# Side-chain replacements in a minibinder against PTS component IIB

The surface this binder covered on the cellobiose-specific PTS system component IIB, from the Terrabacteria group, was built from helices and loops. It offered a greasy, methionine-rich patch, a serine-bearing stretch with backbone available for hydrogen bonds, and a phenylalanine to pack around.

Target sequence: MTKIVLVCSAGMSTSLLMNKMEEYAQTIHLDLDVVAYPIAEVNEKGQDADVVFLGPQVRFNLNKVQQAFPDKPVEAINIQDYGMMNGKNVVKHALELLEKNRG

Starting binder, 92 residues: SLYEEVAELAKKYVEKLYEAAGTYGGPKNEDEEEMAEMATHLQAVYVAAKNGNKIILAFFLKDLEEEAKKASSKDVLEAYEKVKEALEKVLQ

The two are predicted to dock like this:
Amino acid sequence: MTKIVLVCSAGMSTSLLMNKMEEYAQTIHLDLDVVAYPIAEVNEKGQDADVVFLGPQVRFNLNKVQQAFPDKPVEAINIQDYGMMNGKNVVKHALELLEKNRG
Amino acid sequence: SLYEEVAELAKKYVEKLYEAAGTYGGPKNEDEEEMAEMATHLQAVYVAAKNGNKIILAFFLKDLEEEAKKASSKDVLEAYEKVKEALEKVLQ
């Protein structure tokens, strides 16, 4: 199972992006668990995540969240992918980060 | 085009909000956080508008409205109102 935590405020566009990510995961038979949490919960909810992505609303917290999780990938979502709701590319990038992080 | 109008307006307010926030090294208070959050959303609006994606723009308009309801910064509220006007023309 691949666990992705999105750090953002809940909203319709966040739900849309998550749906697009889940759709792509199903097409490649990836067991994906993607859940969104507010920035205030990231230290607790991010502990068991394989990848933490920051949405646009909280992107300026990137360094702080990276410092909280130095042993896992933490990135801001690419603005082009967010603007296009490109859930496929977000998932592909998460898998690339996981592969690179393992060595 | 109406999409280009949205894109140009979104870009204008991204620049204006970042300038007003004075953000070197990130936002330092609640007003600057509101400005930075709206500017980042407007960057996404710019991308969707440049690609003519009407459905995504409709979702972004709803998100911008929710952000504006929570905002007290007049720079944020101005950006919302101007971009909303352009978006409504696209969305009818």
């Amino acid at each position: 199972m691949t666990k992705i935590v999105l750090v953002c405020s809940a909203g319709m566009s966040t739900s849309l992006l998550m749906n697009k990510m889940e759709e792509y995961a199903q097409t490649i038979h990836l067991d994906l668990d993607v859940v969104a949490y507010p920035i205030a919960e990231v230290n607790e909810k991010g502990q068991d995540a394989d990848v933490v992505f920051l949405g646009p609303q909280v992107r300026f917290n990137l360094n702080k969240v990276q410092q909280a999780f130095p042993d896992k990938p933490v990135e801001a979502i690419n603005i082009q992918d967010y603007g296009m709701m490109n859930g496929k590319n977000v998932v592909k990038h998460a898998l690339e980060l996981l592969e690179k992080n393992r060595g | 085009s109406l999409y280009e109008e949205v894109a140009e307006l979104a870009k204008k307010y991204v620049e204006k909000l970042y300038e007003a926030a004075g953000t070197y090294g990130g936002p330092k208070n609640e007003d600057e956080e509101e400005m930075a959050e709206m500017a980042t959303h407007l960057q996404a609006v710019y991308v969707a508008a440049k690609n003519g994606n009407k459905i995504i723009l409709a979702f972004f308009l709803k998100d911008l409205e929710e952000e504006a309801k929570k905002a007290s910064s007049k720079d944020v509220l101005e950006a919302y109102e101007k971009v909303k006007e352009a978006l409504e023309k696209v969305l009818q």

All structures and binding changes described here were computed, not measured. Each step modified the best design so far, called the parent. Replacements always refer to the binder, and since both chains began with an F60, that residue is identified by chain.

## Step 1: A10V/F60N

Binder F60, in helix 3, lay against target S13, Y82, G83 and M85, while A10 in helix 1 had no lasting target contact. Of parent and variant, the better predicted binder was the parent. The variant could not be placed reliably, perhaps because polar asparagine suited the greasy patch poorly, though A10V may have contributed.

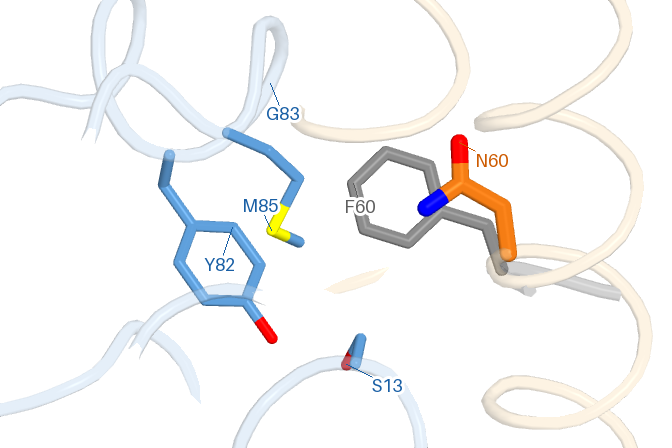
F60N overlaid on the parent's pose, with the old side chain gray, the new one orange, and target S13, Y82, G83 and M85 blue. Throughout, dashed lines are the polar contacts of just the one model drawn; the text follows the consensus of the predictions, so the two can differ.

## Step 2: A44Q

A44, in helix 2, rested on target Y82. Introduced into this binder, A44Q was a setback for predicted binding. No dependable binding arrangement emerged, suggesting that glutamine needed more room than this spot allowed.

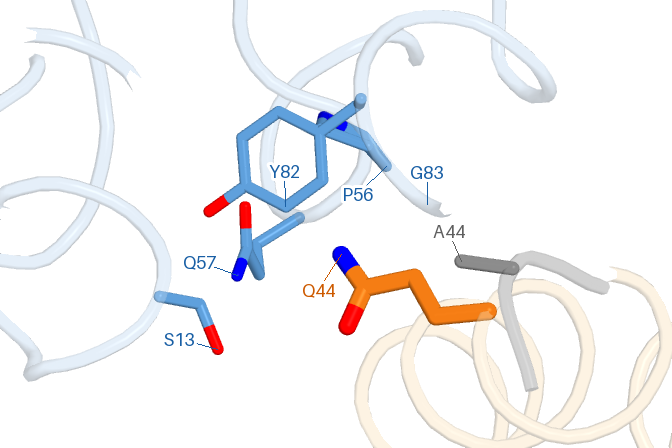
A44Q with target S13, P56, Q57, Y82 and G83.

## Step 3: V47H

One turn along helix 2, V47 touched target Q80, G83 and M84. With V47H, modelled binding got worse. The complex became uncertain, and histidine was probably too bulky or polar to stand in for valine.

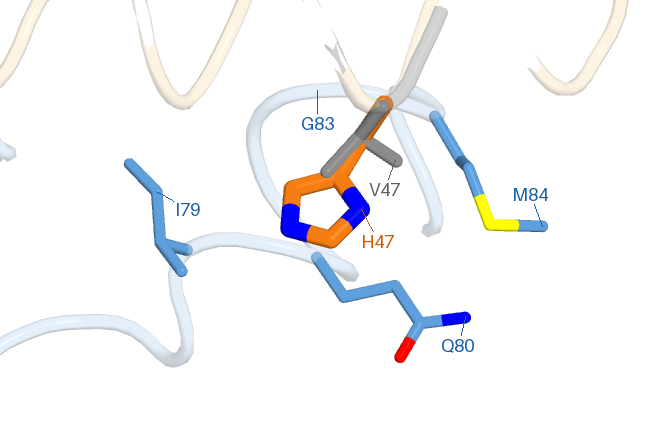
V47H with target I79, Q80, G83 and M84.

## Step 4: F59Y/F60Y

In helix 3, F59 covered target M12 and L16, while binder F60 met S13, Y82, G83 and M85. Given two tyrosines, binding was expected to diminish. The binder had no clear placement. Burying a hydroxyl without a partner could explain this, at either position.

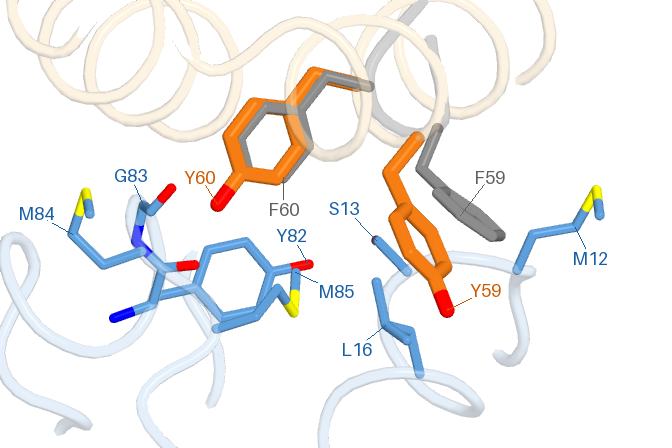
F59Y/F60Y overlaid on the parent's pose, near target M12, S13, L16, Y82 and M85.

## Step 5: A44M/F60S

Binder A44 and F60 both touched target Y82, and this pair enlarged the first while shrinking the second. The computed outcome was a less stable complex. Its geometry was unresolved, and methionine apparently could not make up for the missing ring.

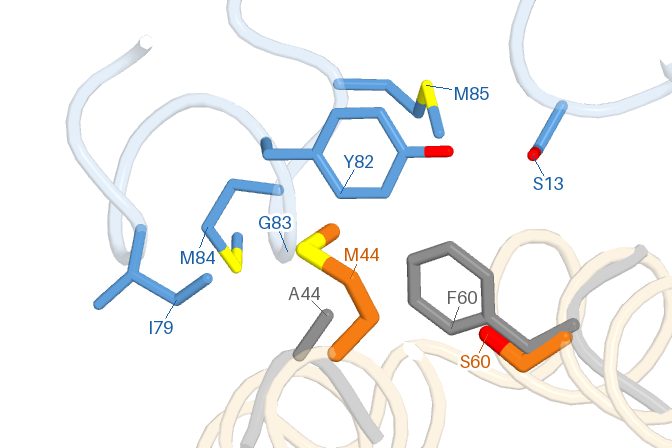
A44M/F60S overlaid on the parent's pose, near target S13, I79, Y82 and M85.

## Step 6: F60Q/K62Y

Binder F60 sat on the patch around target Y82, and K62, also in helix 3, leaned on target M12. The variant was predicted to underperform the parent. It found no convincing fit, possibly from lost nonpolar packing at 60 or added bulk at 62.

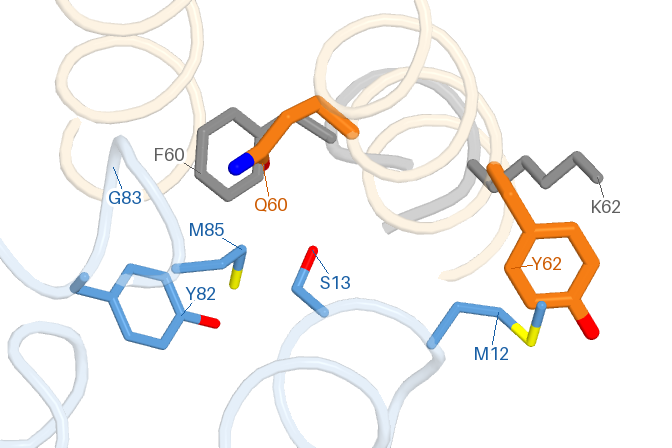
F60Q/K62Y with target M12, S13, Y82, G83 and M85.

## Step 7: P27Y/A44Q

Loop residue P27 touched target F60, and A44 touched target Y82. Between this variant and the parent, the prediction favored the parent. The variant's position was uncertain. A44Q had already hurt alone, so this revealed little about P27Y beyond its failure to compensate.

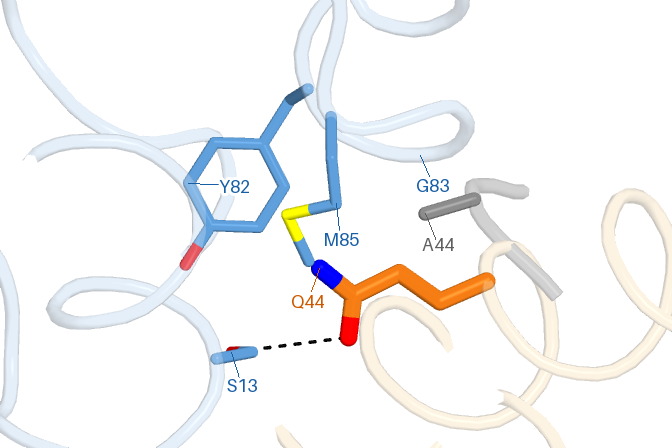
A44Q with target S13, Y82, G83 and M85.

## Step 8: P27Y/A48Q

Here P27, against target F60, changed along with helix 2 residue A48, which grazed target G83. The pair set modelled binding back, leaving the starting design as parent. No reliable complex appeared. Losing proline may have loosened the loop, or glutamine may have crowded the target backbone.

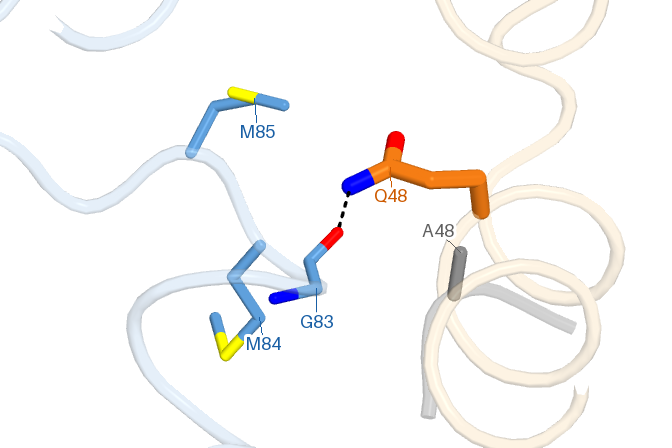
A48Q with target G83, M84 and M85.

## Step 9: E37I

E37, in helix 2, lay against target Q57. When it came to E37I, predicted binding got far better, and the variant became the parent. Isoleucine only brushed Q57, so the contacts did not explain the gain. One possibility is that it spared the cost of stripping water from a charged glutamate.

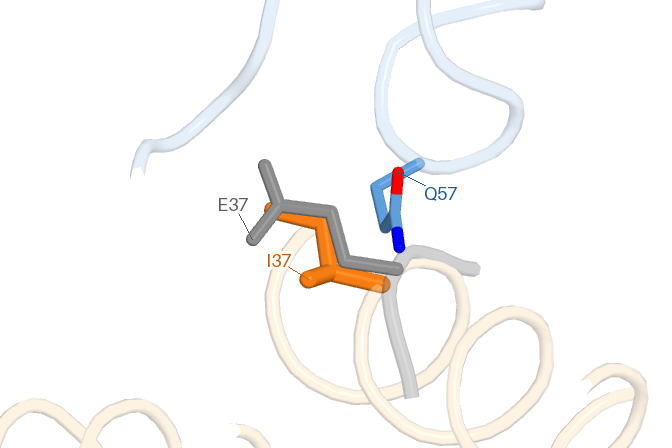
E37I with target Q57.

## Step 10: I56L

I56, in helix 3, nestled against target M84 and M85. Given I56L, the expectation was greatly diminished binding. Leucine touched the same methionines, leaving no obvious explanation. Its different branching may have fitted them, or the binder's own core, less well.

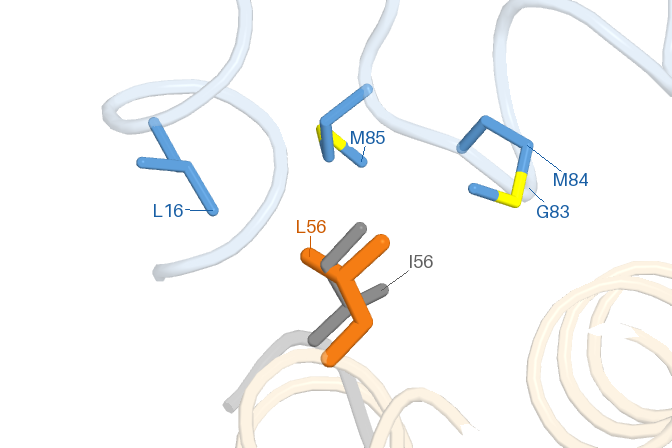
I56L with target L16, G83, M84 and M85.

## Step 11: T40M/K70S

T40, in helix 2, touched target P56 and Q57 and hydrogen-bonded to R59, while K70 in helix 3 had no consistent target partner. The predicted outcome was a destabilized complex. M40 met P56 and R59, and binder E33 and I37 reached target F60, but the hydrogen bond was gone. Methionine's bulk may have been the problem, though K70S was not tested separately.

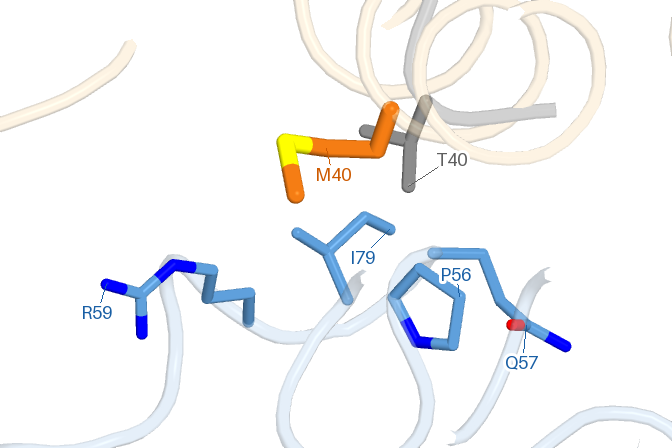
T40M with target P56, Q57, R59 and I79.

## Step 12: G25T/A36L

Loop residue G25 made no regular target contact, while A36 in helix 2 touched target F60. The variant was predicted to outbind the parent, and both replacements were kept. L36 lay against that ring and T25 skimmed it. Leucine plausibly covered it more fully, but the gain belonged to the pair.

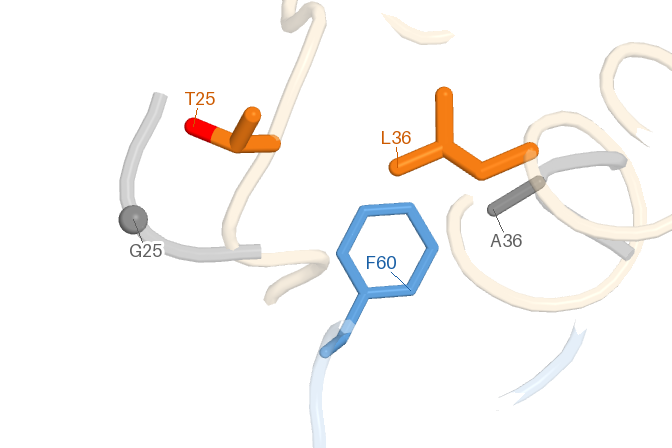
G25T/A36L with target F60.

## Step 13: I37H/F60R

I37 lightly touched target Q57, and binder F60 still met S13, Y82, G83 and M85. Of the two designs, the parent was by far the better predicted binder. The variant had no trustworthy placement. Arginine's charge probably suited the greasy patch badly, and histidine may have undone the benefit of I37.

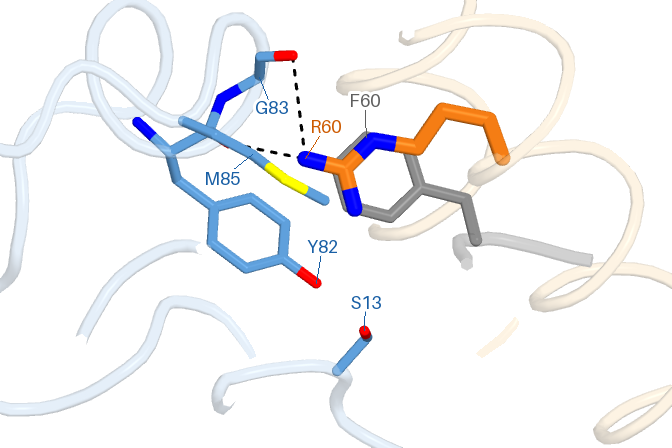
F60R with target S13, Y82, G83 and M85.

## Step 14: I56V/F59R

I56 contacted target M84 and M85, and F59 contacted target M12, S13 and L16. Together, these replacements were a large setback for computed binding. The binding mode became unclear, likely because one nonpolar contact was shortened while another was given a charge.

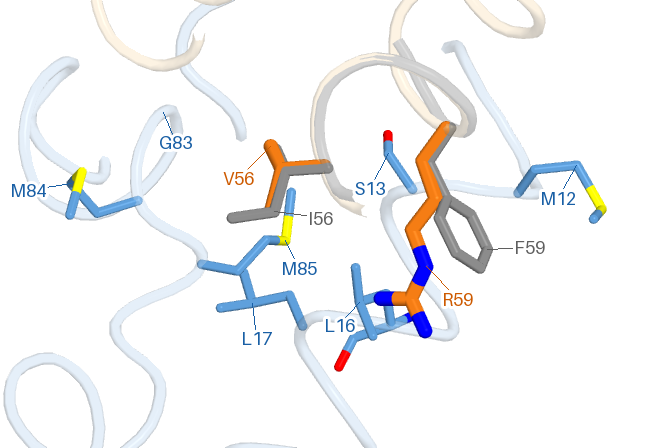
I56V/F59R overlaid on the parent's pose, near target M12, S13, L16, M84 and M85.

## Step 15: T40G/F60L

T40 touched target P56 and Q57 and hydrogen-bonded to R59, while binder F60 lay on S13, Y82, G83 and M85. With both made smaller, predicted binding got better, and this became the parent.

G40 only grazed P56 and Q57, L60 only grazed S13, and binder F59 lost its S13 contact. Elsewhere, however, E33 and I37 gained target F60, and V47 gained target I79. Less bulk may have let the helices settle differently. Neither replacement was isolated, but in this combination the ring and the hydrogen bond were both dispensable.

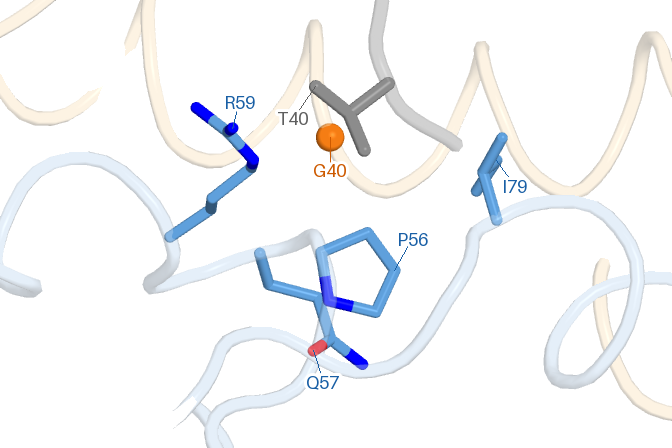
T40G with target P56, Q57, R59 and I79.

## Step 16: G40Q/I56Y

G40 sat lightly by target P56 and Q57, and I56 pressed on target G83, M84 and M85. Given these larger residues, much weaker binding was expected. No well-defined complex emerged, and either side chain could have pushed the surfaces apart.

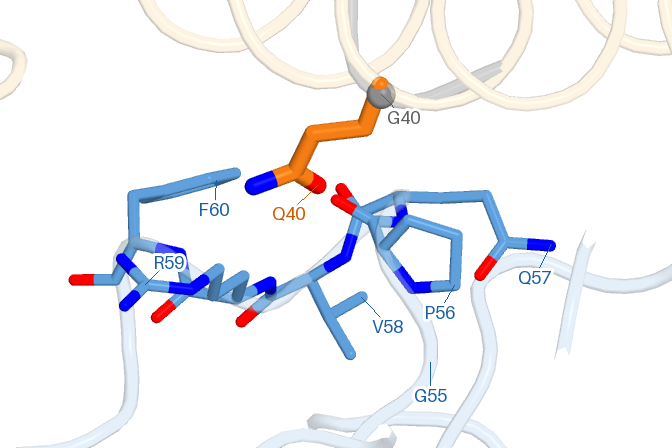
G40Q overlaid on the parent's pose, near target P56, Q57, R59 and F60.

## Step 17: G40A/D63L

G40 bordered target P56 and Q57. D63, in helix 3, touched target G11 and S13, hydrogen-bonding to the backbone of M12 and S13 and to the S13 side chain. The modelled outcome was a strongly destabilized complex, so the parent stayed. The variant's placement was unresolved. Leucine's inability to make those bonds was the likely cause, although alanine may also have crowded position 40.

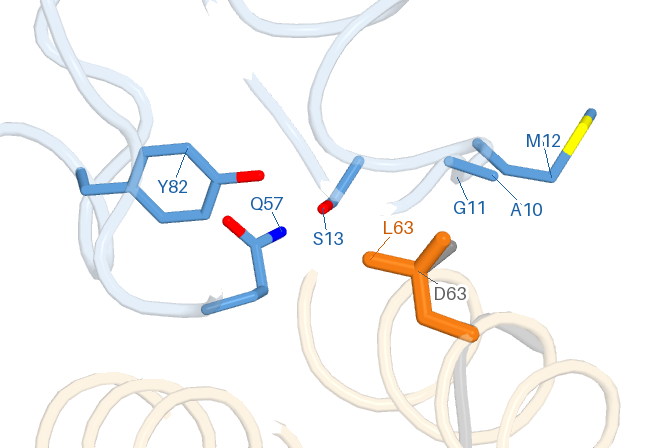
D63L overlaid on the parent's pose, near target A10, G11, M12 and S13.

## The design with G25T/A36L/E37I/T40G/F60L

The best design came from step 15 and also carried the replacements from steps 9 and 12. It was predicted to bind far better than the start, with a confidently modelled interface.

Final sequence: SLYEEVAELAKKYVEKLYEAAGTYTGPKNEDEEEMLIMAGHLQAVYVAAKNGNKIILAFLLKDLEEEAKKASSKDVLEAYEKVKEALEKVLQ

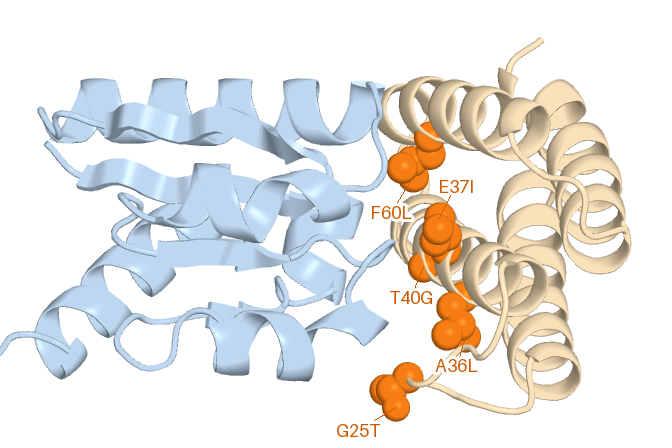
The final complex, with the target pale blue, the binder pale orange, and side chains that differ from the start as orange spheres.

## What this target wants from a binder

The predictions favored closely fitted nonpolar side chains over the target's methionines: binder V47 against I79, Q80, G83 and M84, binder I56 against G83, M84 and M85, and binder F59 against M12 and L16. Shape seemed to matter, since even leucine at 56 fared far worse. Around target F60, they favored binder P27, L36 and I37, with isoleucine over glutamate at 37 the only gain traced to a single replacement.

The serine-bearing stretch took polar partners. Binder D63 held target M12 and S13 through hydrogen bonds, while binder H41, E67 and K70 bonded to target S9 in the final model, though none was tested alone.

Small residues were favored in the middle of helix 2: alanine at 44, and glycine at 40 when paired with leucine at 60. The predictions argued against glutamine at 44 and histidine at 47. On the weaker evidence of paired replacements, they also discouraged bulk at 40, polar or charged side chains at binder 59 and 60, and the loss of aspartate at 63.